Substitutions in a minibinder against an SMP-30/Gluconolactonase/LRE-like region domain-containing protein

Target sequence: MFMTPECVAPTGCTLGEGPLWSPSEGFLWWVDIKRAKLHRYNPRTGNTRRYDLPIRASTLALFDGNILMAGEREIGIYDPATEAYERLRTLDAEPISNRTNDGGIAPDGSFWFGTMDDAQKVAQGNYYRYTSDGKLEPLRLPSVMITNTFQFSPDGSVFYTCDSVEQEVLSFQHEIGTGKVTDRKVLANTFELSGYPDGSAVDSEGCLWTCLWDASRIVRLTPDGEIDRTITLAAPRPTSLTFGDEDLKTLFITTARAGMSFPQLDSRPLSGSLFAVRVDVPGLPPREFGKARE

Starting minibinder: MSKRIDIELGLLFDRHWDDDDLEKMLAELAEFLKAKLGDLVTEEEFEEILKDIVEHIRAKWREYKGSGSLTDYYDILKFTFEVD

Co-folded model of the target and the binder:
């Protein structure tokens, strides 16, 4: 039933992130933030492809057959068929030293994402909501060191997020169709697992799968904050994950080599690769920018 | 009779690094290589291997810093040495 994650694409990313399943194409997309690359994996053939990006994109979303991305201090759209990038919006309030980090699509089709200090020196990461009419809204959440996890419960009434350095996952009540979140709660602490929560994905039972950076693990959190599953992988720094394949029963897990010592890389040579594991509870169909989930 | 030593290194430079960061990485690399090679080669052979690797990395560093790149640097470096 539960298998060990296996390397399916040995890409050796410096900072693999932003995994995105495209059901219409049958491809998994993800980025290497630090090298400004976009990767594509075809699970039917095992084939990979790499694209050069003009920005260090950190998070991806489906948008009208193209890829919406956030990177640097901007939002844009990328067409992999033509390799054309178009900037849609700049983040004019952001310090020049910041870049985007994680993001996700809300049930109303709006793009929620965060920023961070690129050098990770100052807690000046901010939260945003971007709607398909082009409106960019700063969210009323405190600035943090590293914005990670932008996930919504299946009905959209709960928003999950974290500042990775705090080693806790937060939940908020969410007013669907708006950027309003209330009733902040610590859903879970990761101190006892010695890991830093990074990217996440919600499954069809409403449980939140979260990567634990520096803990070689992904964990499954119930809506009540209990860890009911732990899966260990051969990479110390899992970064994010998403459900894919036609049945949505494969977790694709991105990983990083960034900051690893020479002995760590020697003992864990698949760090930075894409991993996959089969699970028994499927994910949810990916939300698309500009489309409300019905 | 000679022996062949093959070394493969994933070389990363962070865009935020300065020269002090490079020197820290090189010191960590020297420690790592000494642990891996110390029982396989003489001290003189080790010093020659380390010198060659470090000179190559420093050349890459100068090129990278001179390029004005906005991204991190990554390359896989491969070295082959013949030792007694």
């Amino acid at each position: 039933m539960f298998m060990t994650p296996e390397c399916v694409a040995p890409t050796g990313c410096t900072l693999g992130e932003g995994p995105l399943w495209s059901p219409s194409e049958g491809f998994l997309w993800w980025v290497d933030i630090k090298r400004a690359k976009l990767h594509r994996y075809n699970p039917r053939t095992g084939n990979t492809r790499r694209y050069d990006l003009p920005i260090r994109a950190s998070t991806l979303a489906l948008f009208d057959g193209n890829i919406l991305m956030a990177g640097e201090r901007e939002i844009g759209i990328y067409d992999p068929a033509t390799e054309a990038y178009e900037r849609l919006r700049t983040l004019d309030a952001e310090p020049i030293s910041n870049r985007t980090n994680d993001g996700g699509i809300a049930p109303d089709g709006s793009f929620w994402f965060g920023t961070m200090d690129d050098a990770q020196k100052v807690a000046q990461g901010n939260y945003y909501r971007y709607t398909s009419d082009g409106k960019l809204e700063p969210l009323r959440l405190p600035s943090v060191m590293i914005t990670n996890t932008f996930q919504f419960s299946p009905d959209g009434s709960v928003f999950y997020t974290c500042d990775s350095v705090e080693q806790e996952v937060l939940s908020f009540q969410h007013e669907i169709g708006t950027g309003k979140v209330t009733d902040r709660k610590v859903l879970a602490n990761t101190f006892e697992l010695s890991g830093y929560p990074d990217g996440s994905a919600v499954d069809s039972e409403g449980c939140l799968w979260t990567c634990l950076w520096d803990a070689s693990r992904i964990v499954r959190l119930t809506p009540d904050g209990e860890i009911d599953r732990t899966i260990t992988l051969a990479a110390p720094r899992p970064t994010s994950l998403t459900f894919g394949d036609e049945d949505l029963k494969t977790l694709f897990i991105t990983t990083a080599r960034a900051g690893m010592s020479f002995p760590q890389l020697d003992s864990r040579p698949l760090s930075g690769s894409l991993f996959a594991v089969r699970v028994d509870v499927p994910g949810l169909p990916p939300r698309e920018f500009g489309k409300a989930r019905e | 009779m000679s022996k062949r030593i093959d070394i493969e290194l994933g070389l990363l430079f962070d865009r935020h690094w300065d020269d002090d960061d490079l020197e820290k990485m090189l010191a960590e690399l020297a420690e790592f290589l000494k642990a891996k090679l110390g029982d396989l080669v003489t001290e003189e052979e080790f010093e020659e291997i380390l010198k060659d690797i470090v000179e190559h990395i420093r050349a890459k560093w100068r090129e990278y810093k001179g390029s004005g790149s906005l991204t991190d640097y990554y390359d896989i470096l491969k070295f082959t040495f013949e030792v007694d």

All structures and effects on binding described here were computational predictions, and none was measured.

Step 1. The binder received His16→Tyr and Glu28→Trp, and the predicted call was far weaker binding than for the starting design, which remained the baseline. Loop residue His16 had hydrogen-bonded to target Asp118 and packed against Asp118 and Ala119, while Glu28 in the first helix had only grazed target Phe262. The variant could not be placed reliably, so neither larger ring could be singled out.

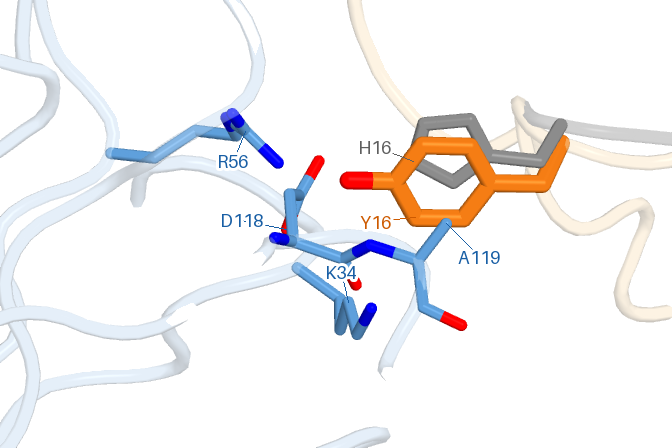
His16→Tyr laid onto the baseline's pose by target Lys34, Arg56, Asp118 and Ala119, with the old side chain gray, the new one orange and target residues blue. Throughout, dashed lines are the polar contacts of just the one model drawn; some don't hold up in repeat predictions, and the text doesn't count them.

Step 2. Incorporating Phe32→Trp and Tyr74→Glu was predicted to reduce affinity greatly, and both were dropped. Binder Phe32, in the first helix, had rested on target Phe262, Pro263 and Asp266, and Tyr74, in the second strand, on target Arg35. No dependable pose emerged. Tryptophan may have been too bulky, or glutamate a poor replacement for a packing ring, despite the nearby positive charge.

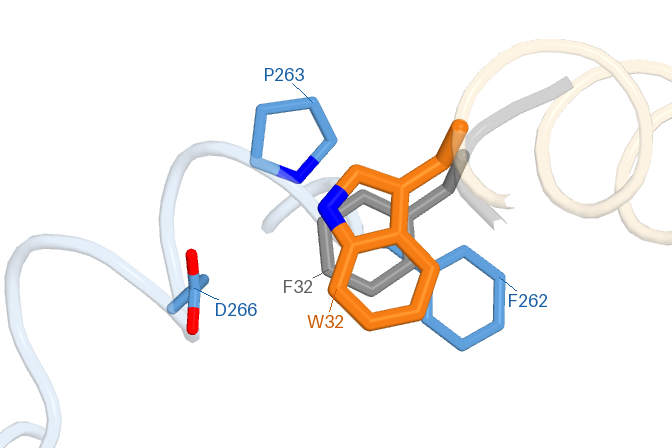
Phe32→Trp with target Phe262, Pro263 and Asp266.

Step 3. With Gly10→Ile included, the binder was expected to outbind the baseline by a wide margin, and it became the new baseline. Glycine in the first strand had brushed target Phe262, and isoleucine lightly touched Arg257 as well. So little added contact hardly explained the gain. Branched isoleucine suits a strand much better than flexible glycine, so it may have steadied the binder's fold.

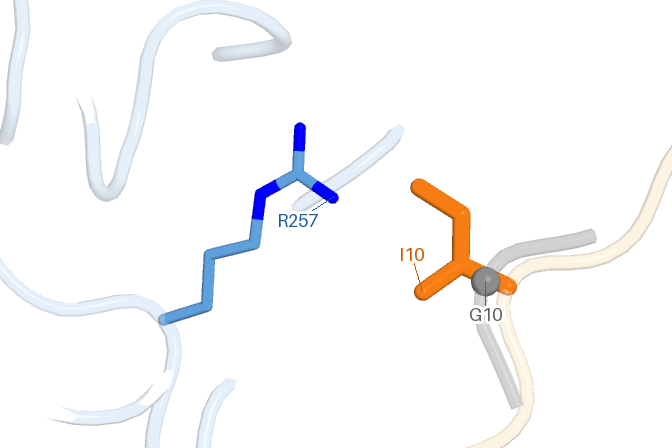
Gly10→Ile with target Arg257.

Step 4. Compared with the baseline, the binder carrying Arg15→Thr and Asp72→Asn showed a large loss of predicted affinity and was set aside. Binder Arg15 had formed a salt bridge with target Asp118 and packed on Arg56, despite their like charges. Binder Asp72, in another loop, had packed on target Lys34 and shared a backbone-to-backbone hydrogen bond with it. The variant's placement was uncertain. Threonine could not supply the salt bridge, and asparagine removed a negative charge near lysine, so either might have mattered.

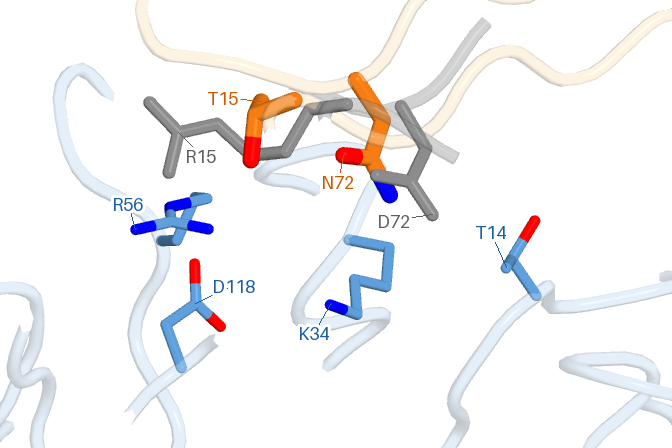
Arg15→Thr and Asp72→Asn with target Thr14, Lys34, Arg56 and Asp118.

Step 5. Next came Asp72→Pro and Tyr74→Leu, for which the predicted call was much poorer binding, leaving the baseline unchanged. The original residues had met target Lys34 and Arg35, respectively, but the variant found no convincing pose. Proline restricts the backbone and lacks an amide hydrogen, which could have disturbed the pairing with Lys34. Leucine might also have fitted Arg35 less well.

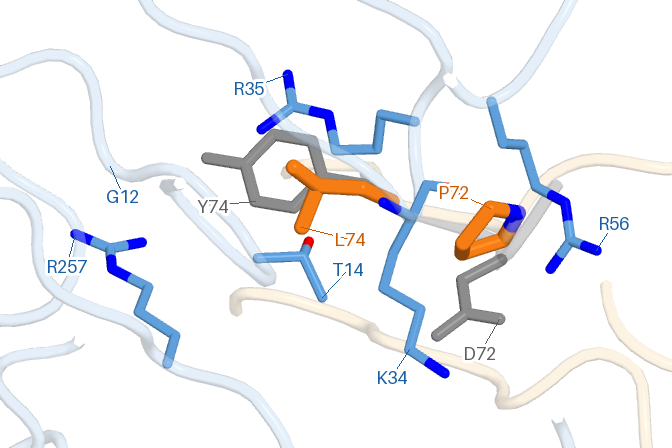
Asp72→Pro and Tyr74→Leu laid onto the baseline's pose by target Lys34, Arg35, Arg56 and Arg257.

Step 6. Introducing Arg15→His and His16→Tyr was predicted to lower affinity plainly, so neither was kept. Binder Tyr16 preserved the hydrogen bond to target Asp118 and the packing on Asp118 and Ala119. His15, shorter than arginine and mostly neutral, lost the salt bridge and only skimmed target Arg56 and Asp118. That made position 15 the likelier cause, although it was not changed alone.

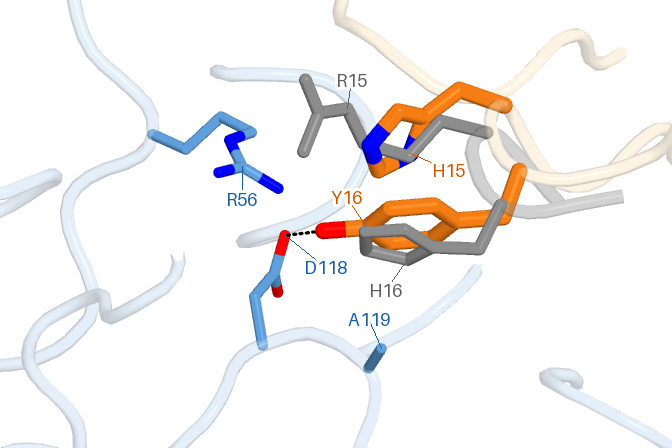
Arg15→His and His16→Tyr with target Arg56, Asp118 and Ala119.

Step 7. With Phe32→His and Asp72→Asn in place, the binder was expected to fall far short of the baseline, and both were discarded. No reliable complex was modelled. Histidine offered a smaller, more polar ring to target Phe262 and Pro263, while asparagine again removed the charge beside target Lys34. Their effects could not be separated.

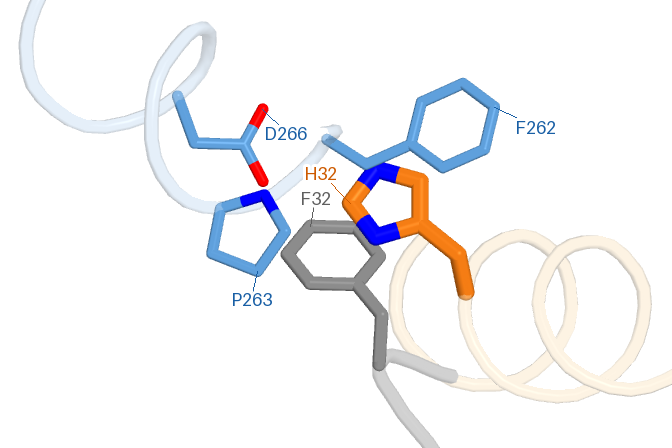
Phe32→His with target Phe262, Pro263 and Asp266.

Step 8. Relative to the baseline, the binder carrying Phe32→Met alone showed a steep drop in computed affinity and was not retained. Its pose was unresolved, even though methionine is also hydrophobic. Together with the tryptophan and histidine variants, this suggested that the surface formed by target Phe262, Pro263 and Asp266 favored a flat, nonpolar ring of phenylalanine's size.

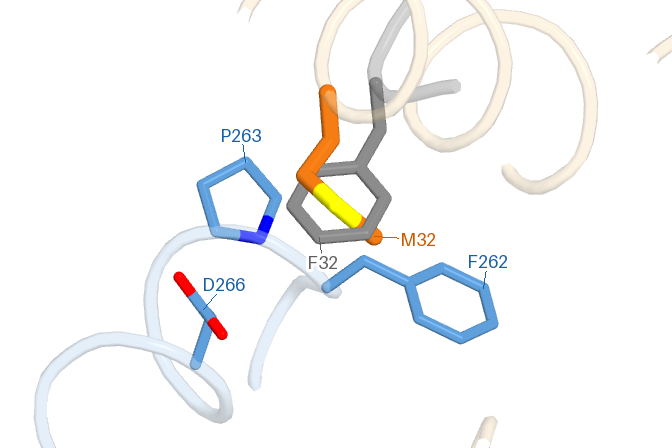
Phe32→Met with target Phe262, Pro263 and Asp266.

Step 9. For Leu12→Phe with Glu28→Gln, the prediction was far weaker binding, and the baseline stood. Binder Leu12, in the first strand, had made only glancing contact with target Thr14 and Arg257, as had Glu28 with Phe262. The variant lacked a trustworthy pose, and losing such light contacts did not explain why.

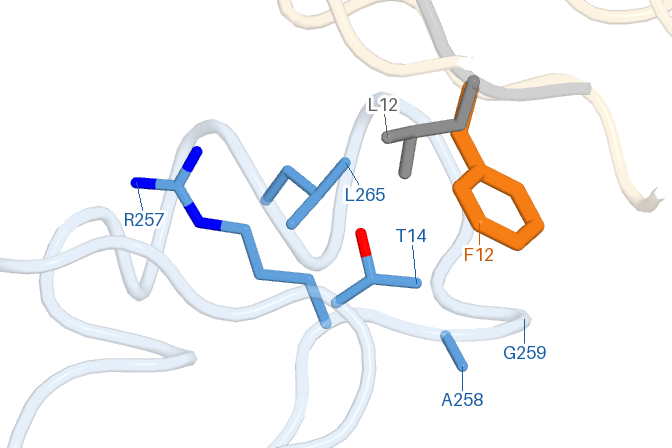
Leu12→Phe with target Thr14, Arg257, Ala258, Gly259 and Leu265.

Step 10. Adding Glu28→Arg and Leu29→Arg was predicted to cut affinity sharply, and the pair was abandoned. In the binder's first helix, Leu29 had packed on target Phe262, with Glu28 at the edge of that ring. The variant could not be positioned with confidence. Replacing a hydrophobic contact with a charge was a plausible cause, though the charge reversal at position 28 could have contributed.

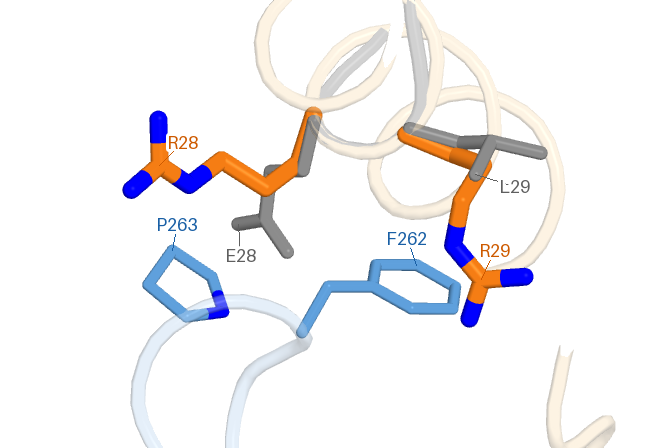
Glu28→Arg and Leu29→Arg laid onto the baseline's pose by target Phe262 and Pro263.

Step 11. With Ser2→Gly and Met25→Leu included, the binder was expected to outbind the baseline clearly, and both were carried forward. Position 2, in a loop, had no consistent target contact before or after. Leu25, in the first helix, packed on target Phe262 as methionine had. The binder's first strand gained packing, with Leu9 on target Phe262, Ile10 on Leu265 and Leu12 on Arg257. The less flexible leucine may have helped seat this region, but neither substitution was tested alone.

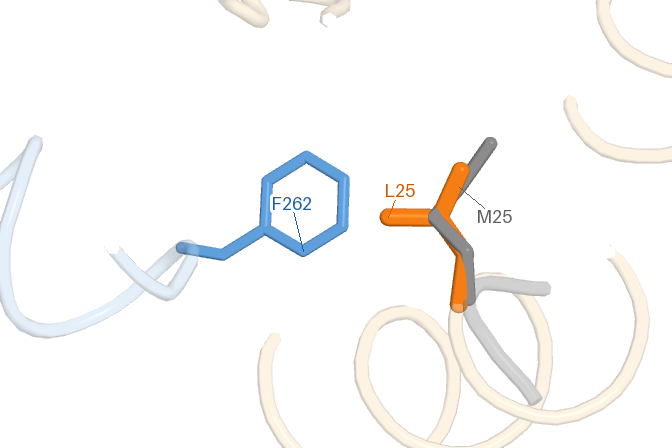
Met25→Leu with target Phe262.

Step 12. Against the new baseline, the binder carrying Thr71→Val showed essentially no change in predicted affinity, so threonine stayed. This loop residue had initially packed on target Arg56 but by now lay on Arg35. Valine, similar in shape, kept that contact and added Ala36. The threonine hydroxyl therefore seemed dispensable, and the extra packing brought no evident benefit.

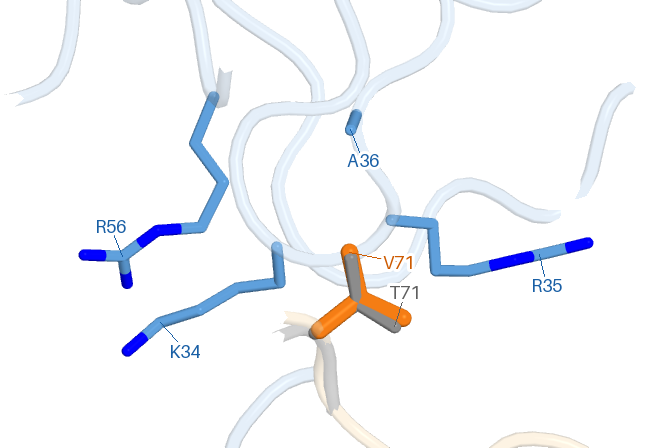
Thr71→Val with target Lys34, Arg35, Ala36 and Arg56.

Step 13. Leu9→Gly and Glu28→Asp were tried together, and the predicted call was much weaker binding, so neither was adopted. Binder Leu9 had packed on target Phe262. Glu28 had by then come to rest on target Ser261 and Phe262, hydrogen-bonding to the latter's backbone. No credible pose was obtained. Glycine removed a hydrophobic side chain and may have loosened the strand, while the shorter aspartate may have fallen short of the target backbone.

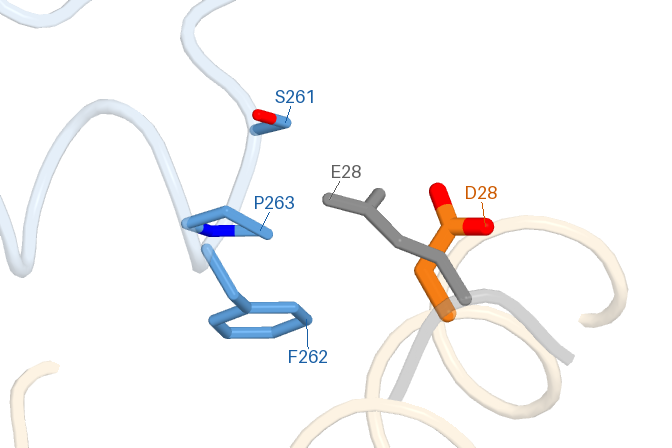
Glu28→Asp with target Ser261, Phe262 and Pro263.

Step 14. Incorporating Tyr74→Gln and Ile76→Glu was predicted to give a clear boost in affinity, and the variant became the baseline. In the binder's second strand, Gln74 kept tyrosine's packing on target Arg35 and its hydrogen bond to Arg257, and added one to the backbone of Gly12. Ile76 had made no lasting contact, whereas Glu76 formed a salt bridge with target Arg257. Binder Ile10 also gained packing on Arg257, while Glu28 lost its hold on Ser261 and Phe262. Better polar pairing probably outweighed that loss, though the credit could not be divided between the substitutions.

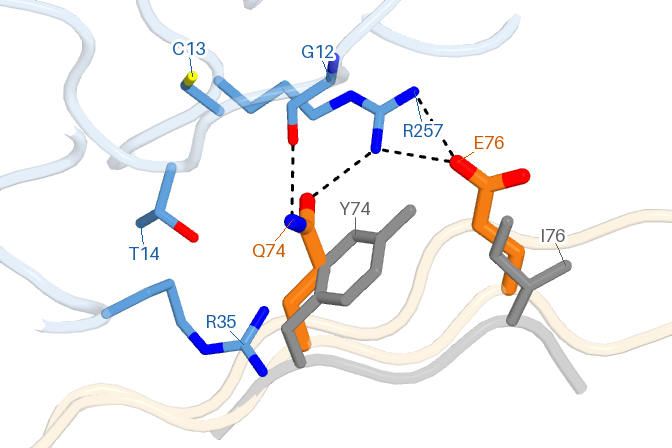
Tyr74→Gln and Ile76→Glu with target Gly12, Cys13, Thr14, Arg35 and Arg257.

Step 15. With His16→Lys and Leu70→Tyr present, the binder was expected to underperform the baseline badly, and both were left out. Binder His16 had hydrogen-bonded to target Asp118 and packed there and on Ala119, while loop residue Leu70 had scarcely reached target Arg56. The binding mode became uncertain. Lysine complemented the aspartate's charge but lacked the ring shared by histidine and tyrosine, and the bulkier Tyr70 may also have interfered.

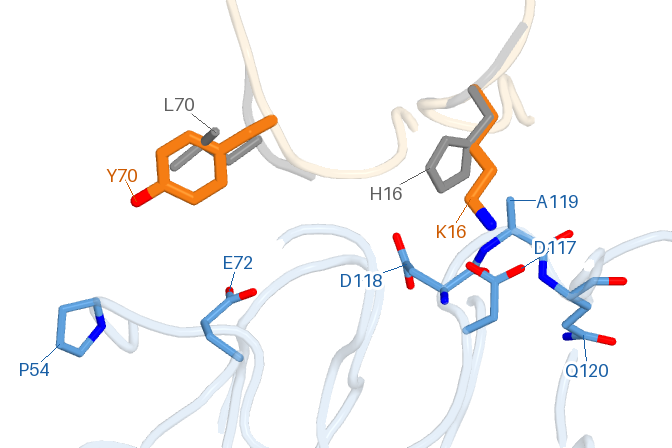
His16→Lys and Leu70→Tyr laid onto the baseline's pose by target Pro54, Glu72, Asp117, Asp118, Ala119 and Gln120.

The best design came from step 14 and carried Ser2→Gly, Gly10→Ile, Met25→Leu, Tyr74→Gln and Ile76→Glu. It had a confidently modelled interface and was predicted to bind far better than the starting design.

Final minibinder: MGKRIDIELILLFDRHWDDDDLEKLLAELAEFLKAKLGDLVTEEEFEEILKDIVEHIRAKWREYKGSGSLTDYQDELKFTFEVD

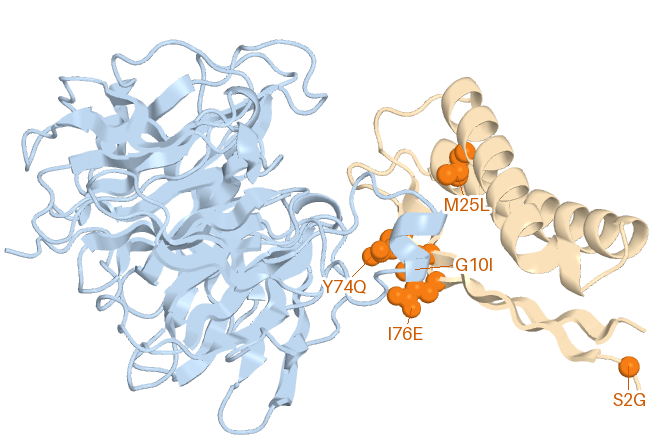
The whole final complex, with the target pale blue, the binder pale orange and side chains that differ from the start as orange spheres.

For this target, the predictions favored a hydrophobic cluster around its Phe262, supplied by binder Leu9, Leu25, Leu29 and notably Phe32, with binder Lys36 pairing with target Asp266 nearby. They favored isoleucine over glycine at binder position 10, where it ultimately packed on target Arg257 and Leu265, with Leu12 also against Arg257.

The favored polar contacts were a long, positive side chain at binder position 15 and a hydrogen-bonding ring at 16, both facing target Asp118. Binder Asp72 paired its backbone with target Lys34 and Arg35, while Gln74 and Glu76 offered hydrogen bonding and negative charge to target Arg257. Position 71 accepted either threonine or valine.

The predictions argued most directly against replacing binder Phe32, even with hydrophobic methionine. On the weaker evidence of paired substitutions, they also discouraged shortening Arg15, replacing Asp72, putting lysine at position 16, and introducing glycine or charge into the hydrophobic cluster.